Researcher: Which surface of the target does this nanobody cover? The target is a plasmid stabilization system protein from Planctomycetia.

Target sequence: MGLQLRILPRAEHDAQAINDYLYQRTAEGAQRWWLAFEAAVALAAELPQACGLAPEGEATPFEVRQFLFKTRRGRTYRGLFVTVGDELRVLRVRGPGQPPLSEDELA

Starting nanobody: QVQLVESGGGLVQPRGSLRLSCAASGFTLSRAVTSWYRQAPGKEREMVSTIGSLLGITNYSDSVKGRFTISRDNAKNTVYLHMNSLKPEDTAVYYCNALRRDDYPWGQGTQVTVSS

Structure prediction before any mutation:
Amino acid sequence: MGLQLRILPRAEHDAQAINDYLYQRTAEGAQRWWLAFEAAVALAAELPQACGLAPEGEATPFEVRQFLFKTRRGRTYRGLFVTVGDELRVLRVRGPGQPPLSEDELA
Amino acid sequence: QVQLVESGGGLVQPRGSLRLSCAASGFTLSRAVTSWYRQAPGKEREMVSTIGSLLGITNYSDSVKGRFTISRDNAKNTVYLHMNSLKPEDTAVYYCNALRRDDYPWGQGTQVTVSS
């Protein structure tokens, strides 16, 4: 029943950069972040309509949604996605407190 | 029983290659975040590479980028570390672990020794 997952190159790079940053503090923390991220993507693919609209979508002609997830310490991350046919496409991954992206940063 | 078993270590010449294996039993690696770590004598254990569960995204430490490749064979429930262009500083005991929701099993390790 869930959508097919597709992570776009910018989102993959975002995830790798976050992981690199967290690894500098603790290897286990970086690995737990990765698990949390993938669990959140899986849930979004099962229930995309339960995910809220992203503020970035206000500047675009298409619906951009976000899934939220936390690490153990409660820092909130956002994954930005669109649905296209039977695919969920992850556009970007945002760290805590990062401002909304412009339209050019979504593509 | 949940278990990880590393194999494939050994003695190798500089610029040589090795493939390490991490075979899982009692759970599926496609549902775990699997990482390779290494520990050289007198040093702290460090992460070498990781592979995600669902999306299969890979990441590498700077010291191995371009030389090592992590991969997973779901049919064999095994994660590999393909090591090329080996250097003496790659000498270490290599460990795999798999992070699951509330479980963090580690293997026993396999020795890699790079010498001329």
């Amino acid at each position: 029943m869930g959508l097919q997952l597709r992570i776009l190159p910018r989102a993959e790079h975002d995830a790798q950069a976050i992981n690199d940053y967290l690894y500098q503090r603790t290897a286990e923390g970086a690995q737990r972040w990765w698990l949390a991220f993938e669990a959140a993507v899986a849930l979004a693919a099962e229930l995309p309509q339960a995910c809220g609209l992203a503020p970035e979508g206000e500047a675009t002609p298409f619906e951009v949604r976000q899934f939220l997830f936390k690490t153990r310490r409660g820092r909130t991350y956002r994954g930005l996605f669109v649905t296209v046919g039977d695919e969920l496409r992850v556009l970007r991954v945002r760290g805590p407190g990062q401002p909304p992206l412009s339209e050019d940063e979504l593509a | 029983q949940v278990q990880l078993v590393e194999s494939g270590g050994g003695l190798v010449q500089p610029r040589g290659s090795l493939r390490l294996s991490c075979a899982a039993s009692g759970f599926t690696l496609s549902r775990a975040v699997t990482s390779w770590y290494r520990q050289a004598p007198g040093k702290e254990r460090e992460m070498v590479s990781t592979i995600g569960s669902l999306l299969g995204i890979t990441n590498y430490s700077d010291s191995v980028k371009g030389r090592f490749t992590i991969s997973r064979d779901n049919a064999k429930n095994t994660v590999y570390l393909h090591m090329n262009s080996l250097k003496p500083e790659d000498t270490a005991v290599y460990y795999c672990n798999a992070l699951r929701r509330d479980d963090y099993p580690w293997g026993q390790g396999t020795q890699v020794t790079v010498s001329s």

Modeller: It covers a mostly helical face, where the target's Tyr23, Trp34 and Leu35 lie among polar residues such as Gln16, Gln31 and Glu38. The binder meets it with all three CDRs and part of its framework. Numbering runs sequentially along each chain, not by an antibody scheme. All structures and outcomes here come from computer prediction, not from measurement.

Researcher: Each round edits the baseline, meaning the best design so far. What does S53I in CDR2 do?

Modeller: Predicted affinity decreases sharply. The binder's Ser53 hydrogen-bonds to target Glu38 through both backbone and side chain. With isoleucine, the binder cannot be placed reliably, so crowding by the branched side chain is only a possible cause. Ser53 stays.

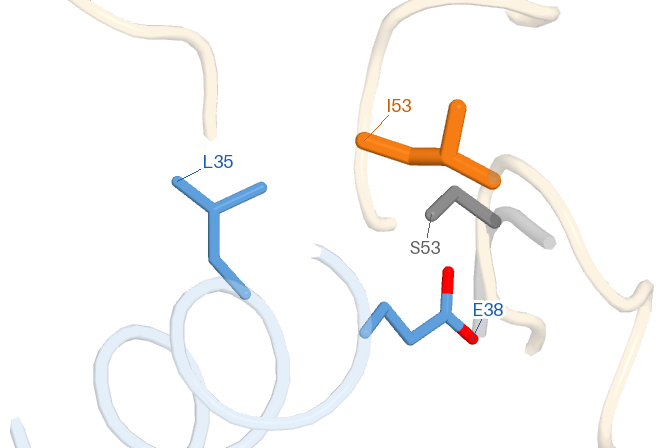
S53I beside target Leu35 and Glu38, with the old side chain gray, the new one orange and target residues blue. These views use one predicted model apiece and draw its polar contacts as dashes; the discussion ignores those that don't recur across predictions.

Researcher: And its neighbour, G52S?

Modeller: That is predicted to bind better, and it becomes the baseline. Glycine only grazes the target's Trp34 and Glu38, whereas serine rests against Trp34 and hydrogen-bonds to Glu38. A small hydroxyl group seems well suited to reaching that carboxylate, apparently outweighing the contacts that binder Leu55 and Ile57 lose with target Leu5 and Ile7.

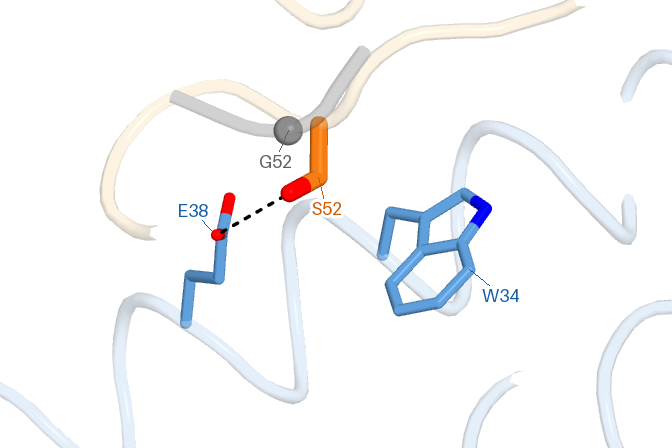
G52S with target Trp34 and Glu38.

Researcher: How does S35R in CDR1 fare?

Modeller: It scores far below the baseline and is dropped. Binder Ser35 makes a hydrogen bond to target Gln31, and arginine is plausibly too long for that space. The variant has no trustworthy predicted arrangement, so its contacts are unknown.

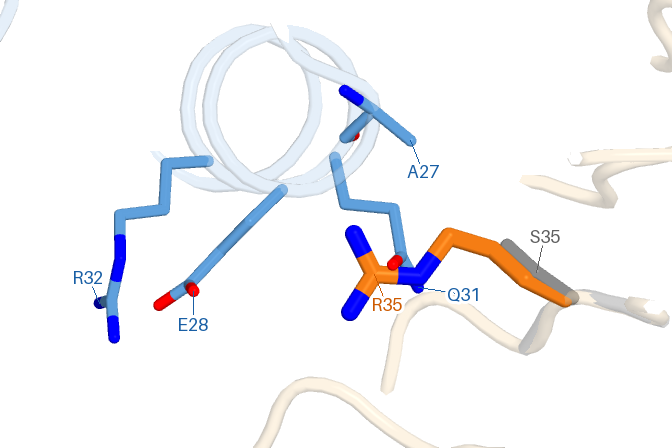
S35R laid onto the earlier design's pose, with target Ala27, Glu28, Gln31 and Arg32.

Researcher: What about L99Q in CDR3?

Modeller: It is expected to hurt, so leucine stays. Binder Leu99 lies against the target's Gln31, Arg32 and Leu35, while glutamine keeps only Leu35. The binder also shifts: its Arg31 gains a salt bridge to target Glu38, but its Val33 and Tyr37 lose hydrogen bonds to target Gln31. A nonpolar side chain probably seats this loop better.

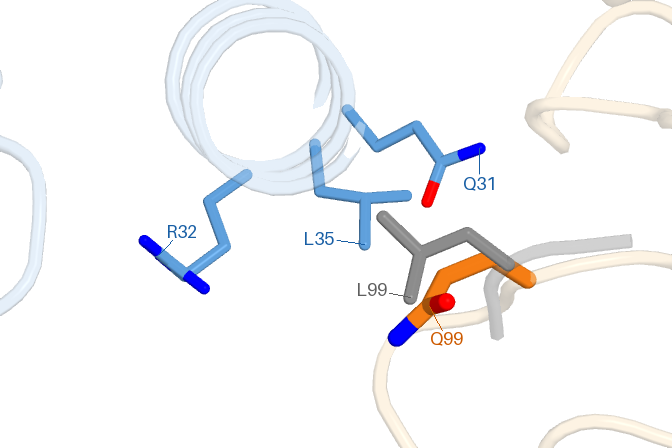
L99Q with target Gln31, Arg32 and Leu35.

Researcher: What happens with I57G in CDR2?

Modeller: Predicted affinity is about the same, and the baseline stands. Binder Ile57 contacts the target's Glu12, Gln16 and Trp34, and glycine merely brushes the latter two. Elsewhere, hydrogen bonds to target Gln31 are lost, but binder Asn59 gains contact with target Tyr23 and a hydrogen bond to Trp34, which may compensate.

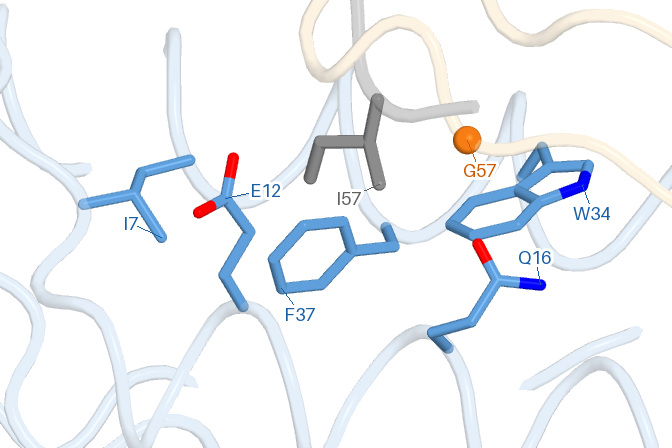
I57G with target Ile7, Glu12, Gln16, Trp34 and Phe37.

Researcher: And T58K, one position along?

Modeller: It is predicted to bind much worse and is discarded. Threonine and lysine make the same backbone hydrogen bond to target Gln16, so the contacts do not explain the drop.

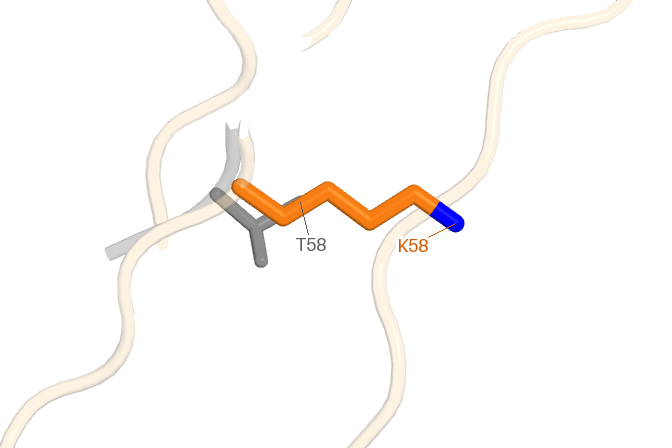
T58K, with no target residue near enough to draw.

Researcher: How about R100I in CDR3?

Modeller: It scores about level with the baseline and is not kept. Binder Arg100 hardly reaches target Leu35, and isoleucine makes no lasting contact, suggesting that this side chain contributes little to the interface.

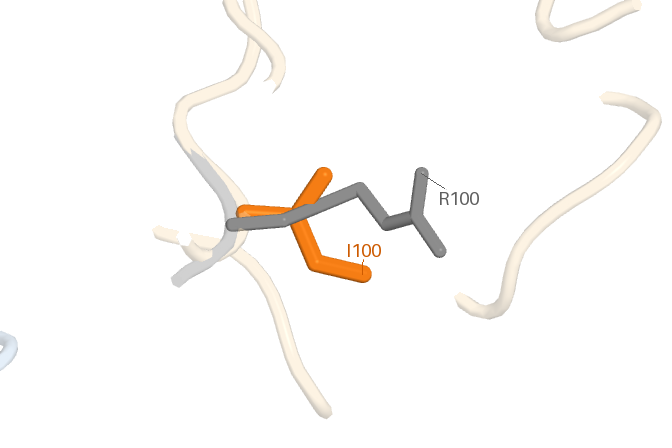
R100I, with no target residue near enough to draw.

Researcher: What does S53A do in CDR2?

Modeller: Predicted affinity increases, so it joins G52S in the baseline. Alanine gives up serine's side-chain hydrogen bond to target Glu38 but keeps the backbone one. Binder Ile57 also regains target Ile7, and binder Ser61 meets target Tyr23. Taken with S53I, this suggests that small size matters more here than a hydroxyl.

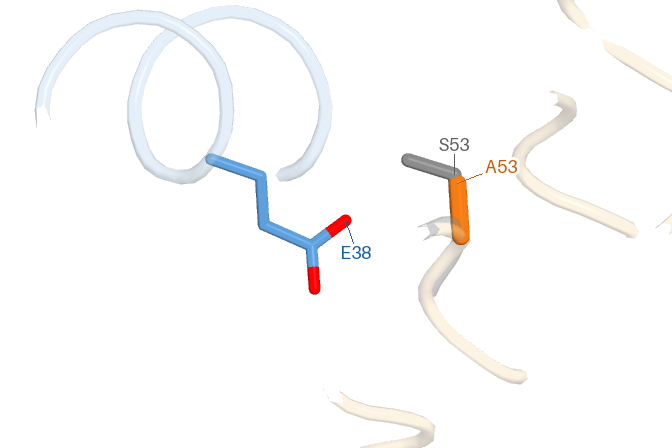
S53A with target Glu38.

Researcher: And N97Y in CDR3?

Modeller: That is expected to hurt badly, and asparagine remains. Binder Asn97 hydrogen-bonds to target Gln31, while tyrosine only leans against it, and binder Val33 loses its backbone bond to the same glutamine. The bulky ring probably disturbs a polar network that a compact amide fits.

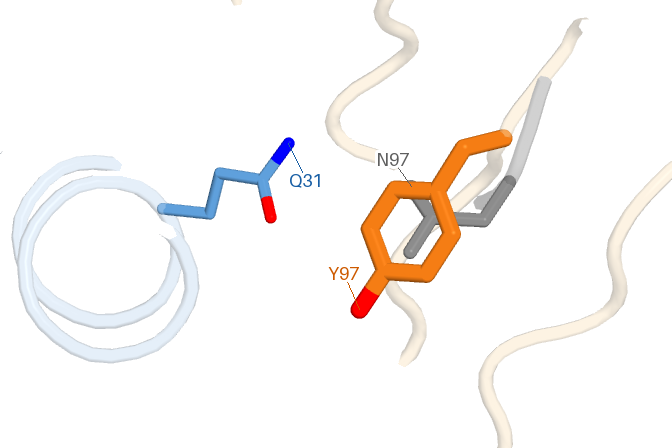
N97Y with target Gln31.

Researcher: What comes of S52Y in CDR2?

Modeller: Predicted affinity decreases steeply, so serine stays. Tyrosine still contacts target Trp34, reaches Gln31 and hydrogen-bonds to Asn19, but it forfeits serine's bond to target Glu38. Binder Val33 also loses its bond to target Gln31 and its contact with Trp34. The ring seems to make room for itself at the expense of better-fitting interactions.

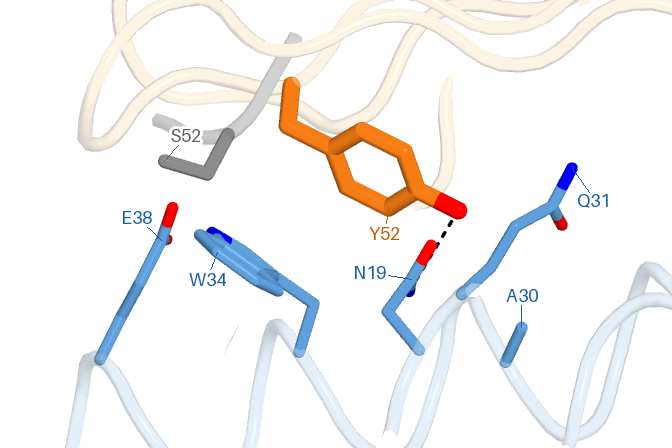
S52Y with target Asn19, Ala30, Gln31, Trp34 and Glu38.

Researcher: How does Y104R in CDR3 compare?

Modeller: It scores far below the baseline and is set aside. Binder Tyr104 rests on the target's Glu28 and Gln31 and hydrogen-bonds to the latter. Arginine keeps that bond but loses the packing and brings a positive charge close to target Arg32, so repulsion is a likely contributor.

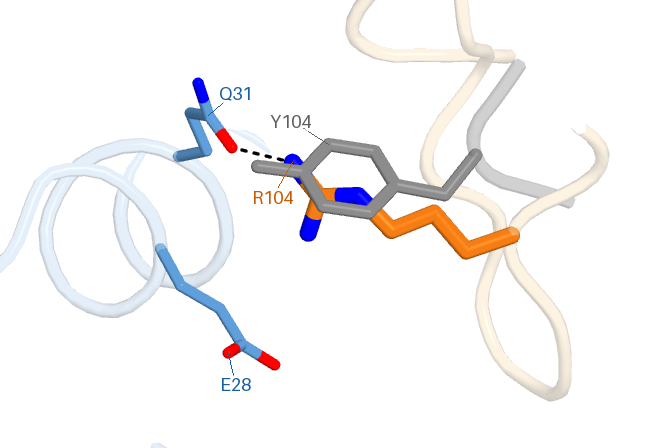
Y104R with target Glu28 and Gln31.

Researcher: And R101P in the same loop?

Modeller: Predicted affinity hardly moves, and the edit is not carried forward. Proline settles against target Leu35, which arginine only skims, while binder Ser61 loses contact with target Tyr23. These changes may be minor or may cancel.

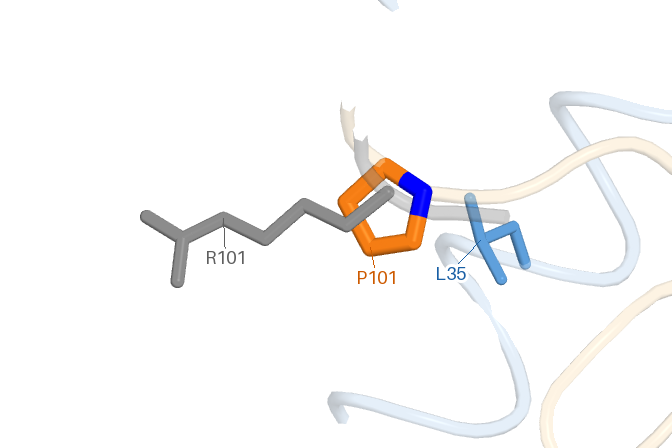
R101P with target Leu35.

Researcher: What about I57F in CDR2?

Modeller: It is expected to help, and it enters the baseline. Phenylalanine keeps isoleucine's contacts with the target's Glu12 and Trp34, and exchanges Ile7 and Gln16 for Ala15. Its broad ring may suit the surface beside the tryptophan. Other contacts adjust too: binder Asn59 gains a hydrogen bond to target Asn19 and contact with Tyr23, while binder Tyr37 leaves target Ala27. The benefit may therefore not be purely local.

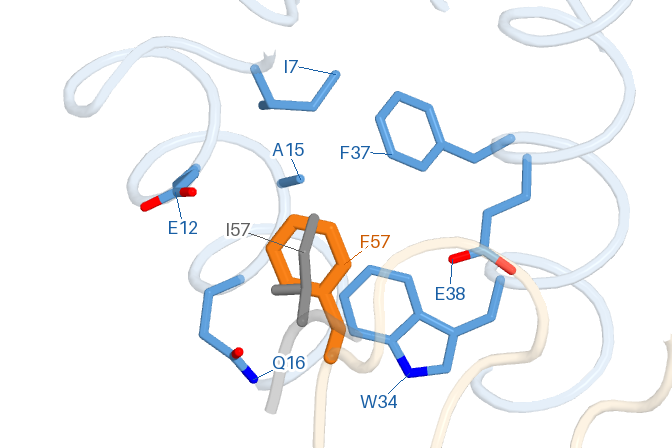
I57F with target Ile7, Glu12, Ala15, Gln16, Trp34, Phe37 and Glu38.

Researcher: And F57N at that same position?

Modeller: It is predicted to bind worse, so phenylalanine stays. Asparagine retains target Trp34 but loses Glu12 and Ala15, probably because a short amide covers less surface than the ring. Size alone is not the rule, though, since glycine roughly matches isoleucine on an earlier baseline.

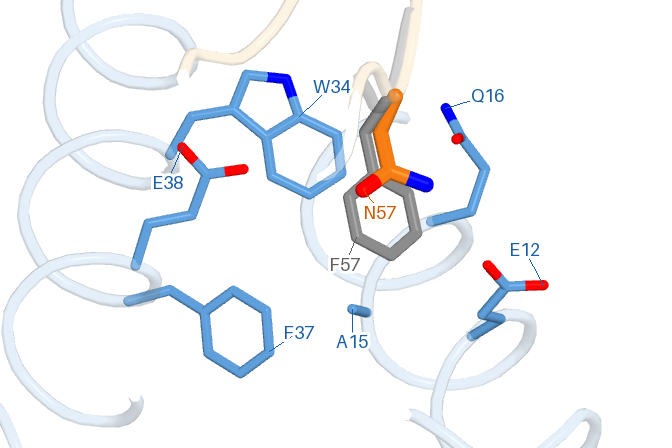
F57N with target Glu12, Ala15, Gln16, Trp34, Phe37 and Glu38.

Researcher: What does Y104N do in CDR3?

Modeller: It scores about the same, leaving the baseline as it is. In this baseline, binder Tyr104 has only glancing contact with target Arg32, as does asparagine. The ring now looks dispensable, and a neutral replacement avoids the like-charge pairing seen with arginine.

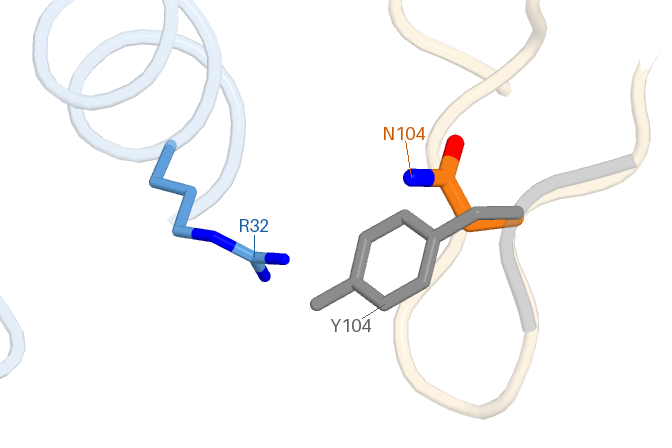
Y104N with target Arg32.

Researcher: How does S52G in CDR2 turn out?

Modeller: Predicted affinity decreases greatly, and serine is retained. Returning to glycine removes the hydrogen bond to target Glu38 and the packing against Trp34. Binder Phe57 also loses target Ala15, and binder Asn59 loses its Tyr23 contact and Trp34 hydrogen bond on the target. Serine thus appears to help position the surrounding loop.

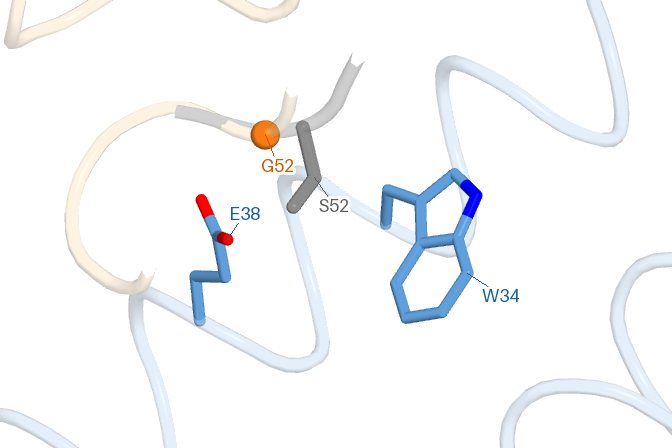
S52G with target Trp34 and Glu38.

Researcher: What about T58R in that loop?

Modeller: It is predicted to bind about equally well and is not adopted. The backbone hydrogen bond to target Gln16 persists. The contacts do not reveal why arginine is tolerated here when lysine fares so poorly on an earlier baseline, so positive charge alone is a poor explanation.

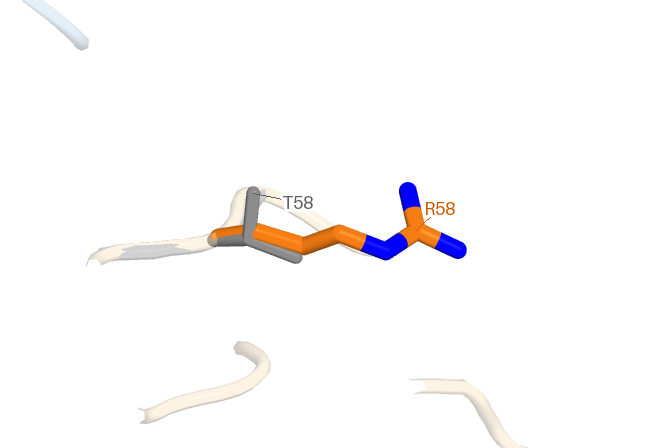
T58R, with no target residue near enough to draw.

Researcher: And G56R, also in CDR2?

Modeller: Predicted affinity is essentially unchanged, so glycine stays. Both residues make only marginal contact with target Glu38, and arginine forms no salt bridge with it. An opposite charge nearby presumably needs suitable geometry to be useful.

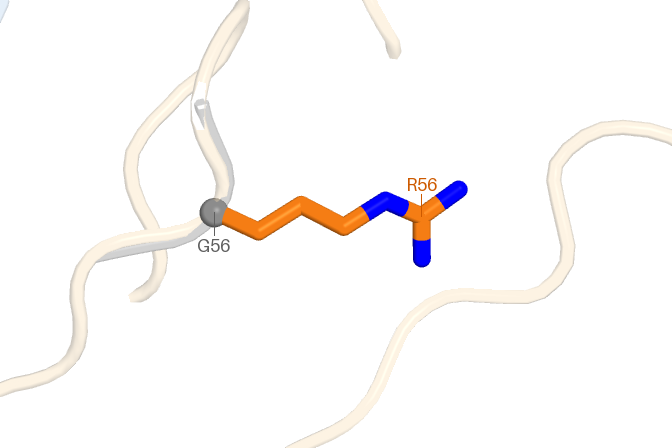
G56R, with no target residue near enough to draw.

Researcher: Which design is best overall?

Modeller: The one carrying G52S/S53A/I57F. It is predicted to bind far better than the starting nanobody, and its interface is modelled with confidence.

Final sequence: QVQLVESGGGLVQPRGSLRLSCAASGFTLSRAVTSWYRQAPGKEREMVSTISALLGFTNYSDSVKGRFTISRDNAKNTVYLHMNSLKPEDTAVYYCNALRRDDYPWGQGTQVTVSS

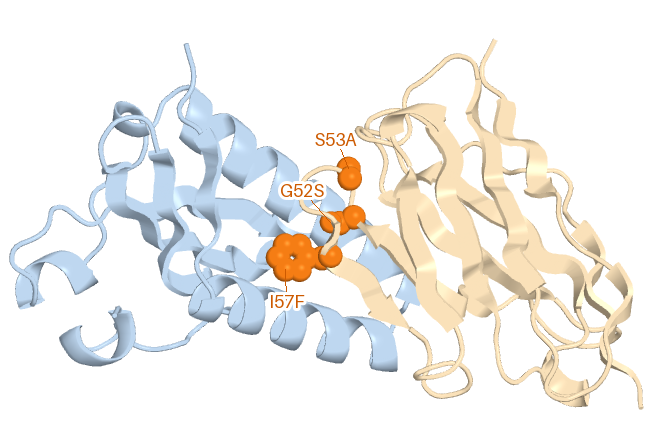
The whole final complex, with the target pale blue, the binder pale orange and the side chains of G52S/S53A/I57F as orange spheres.

Researcher: So what does this target want from a binder?

Modeller: The predictions favor a CDR2 fitted closely around the target's Glu38 and Trp34. On the binder, that means a small hydrogen-bond donor, serine, at 52, a compact alanine at 53 and an aromatic phenylalanine at 57. The backbone of binder residues 53 to 55 holds target Glu38, while binder Asn59 bonds to the target's Asn19, Asp20 and Trp34.

Around target Gln31, they favor short polar partners, the binder's Ser35 and Asn97, alongside its nonpolar Val33 and Leu99. Binder positions 56, 100 and 101 seem indifferent to the replacements tried.

They disfavor bulky side chains at binder positions 35, 52, 53 and 97, glycine at 52, and polar amides in place of Phe57 or Leu99. They also weigh against arginine at 104, near target Arg32, and, for no evident reason, lysine at 58.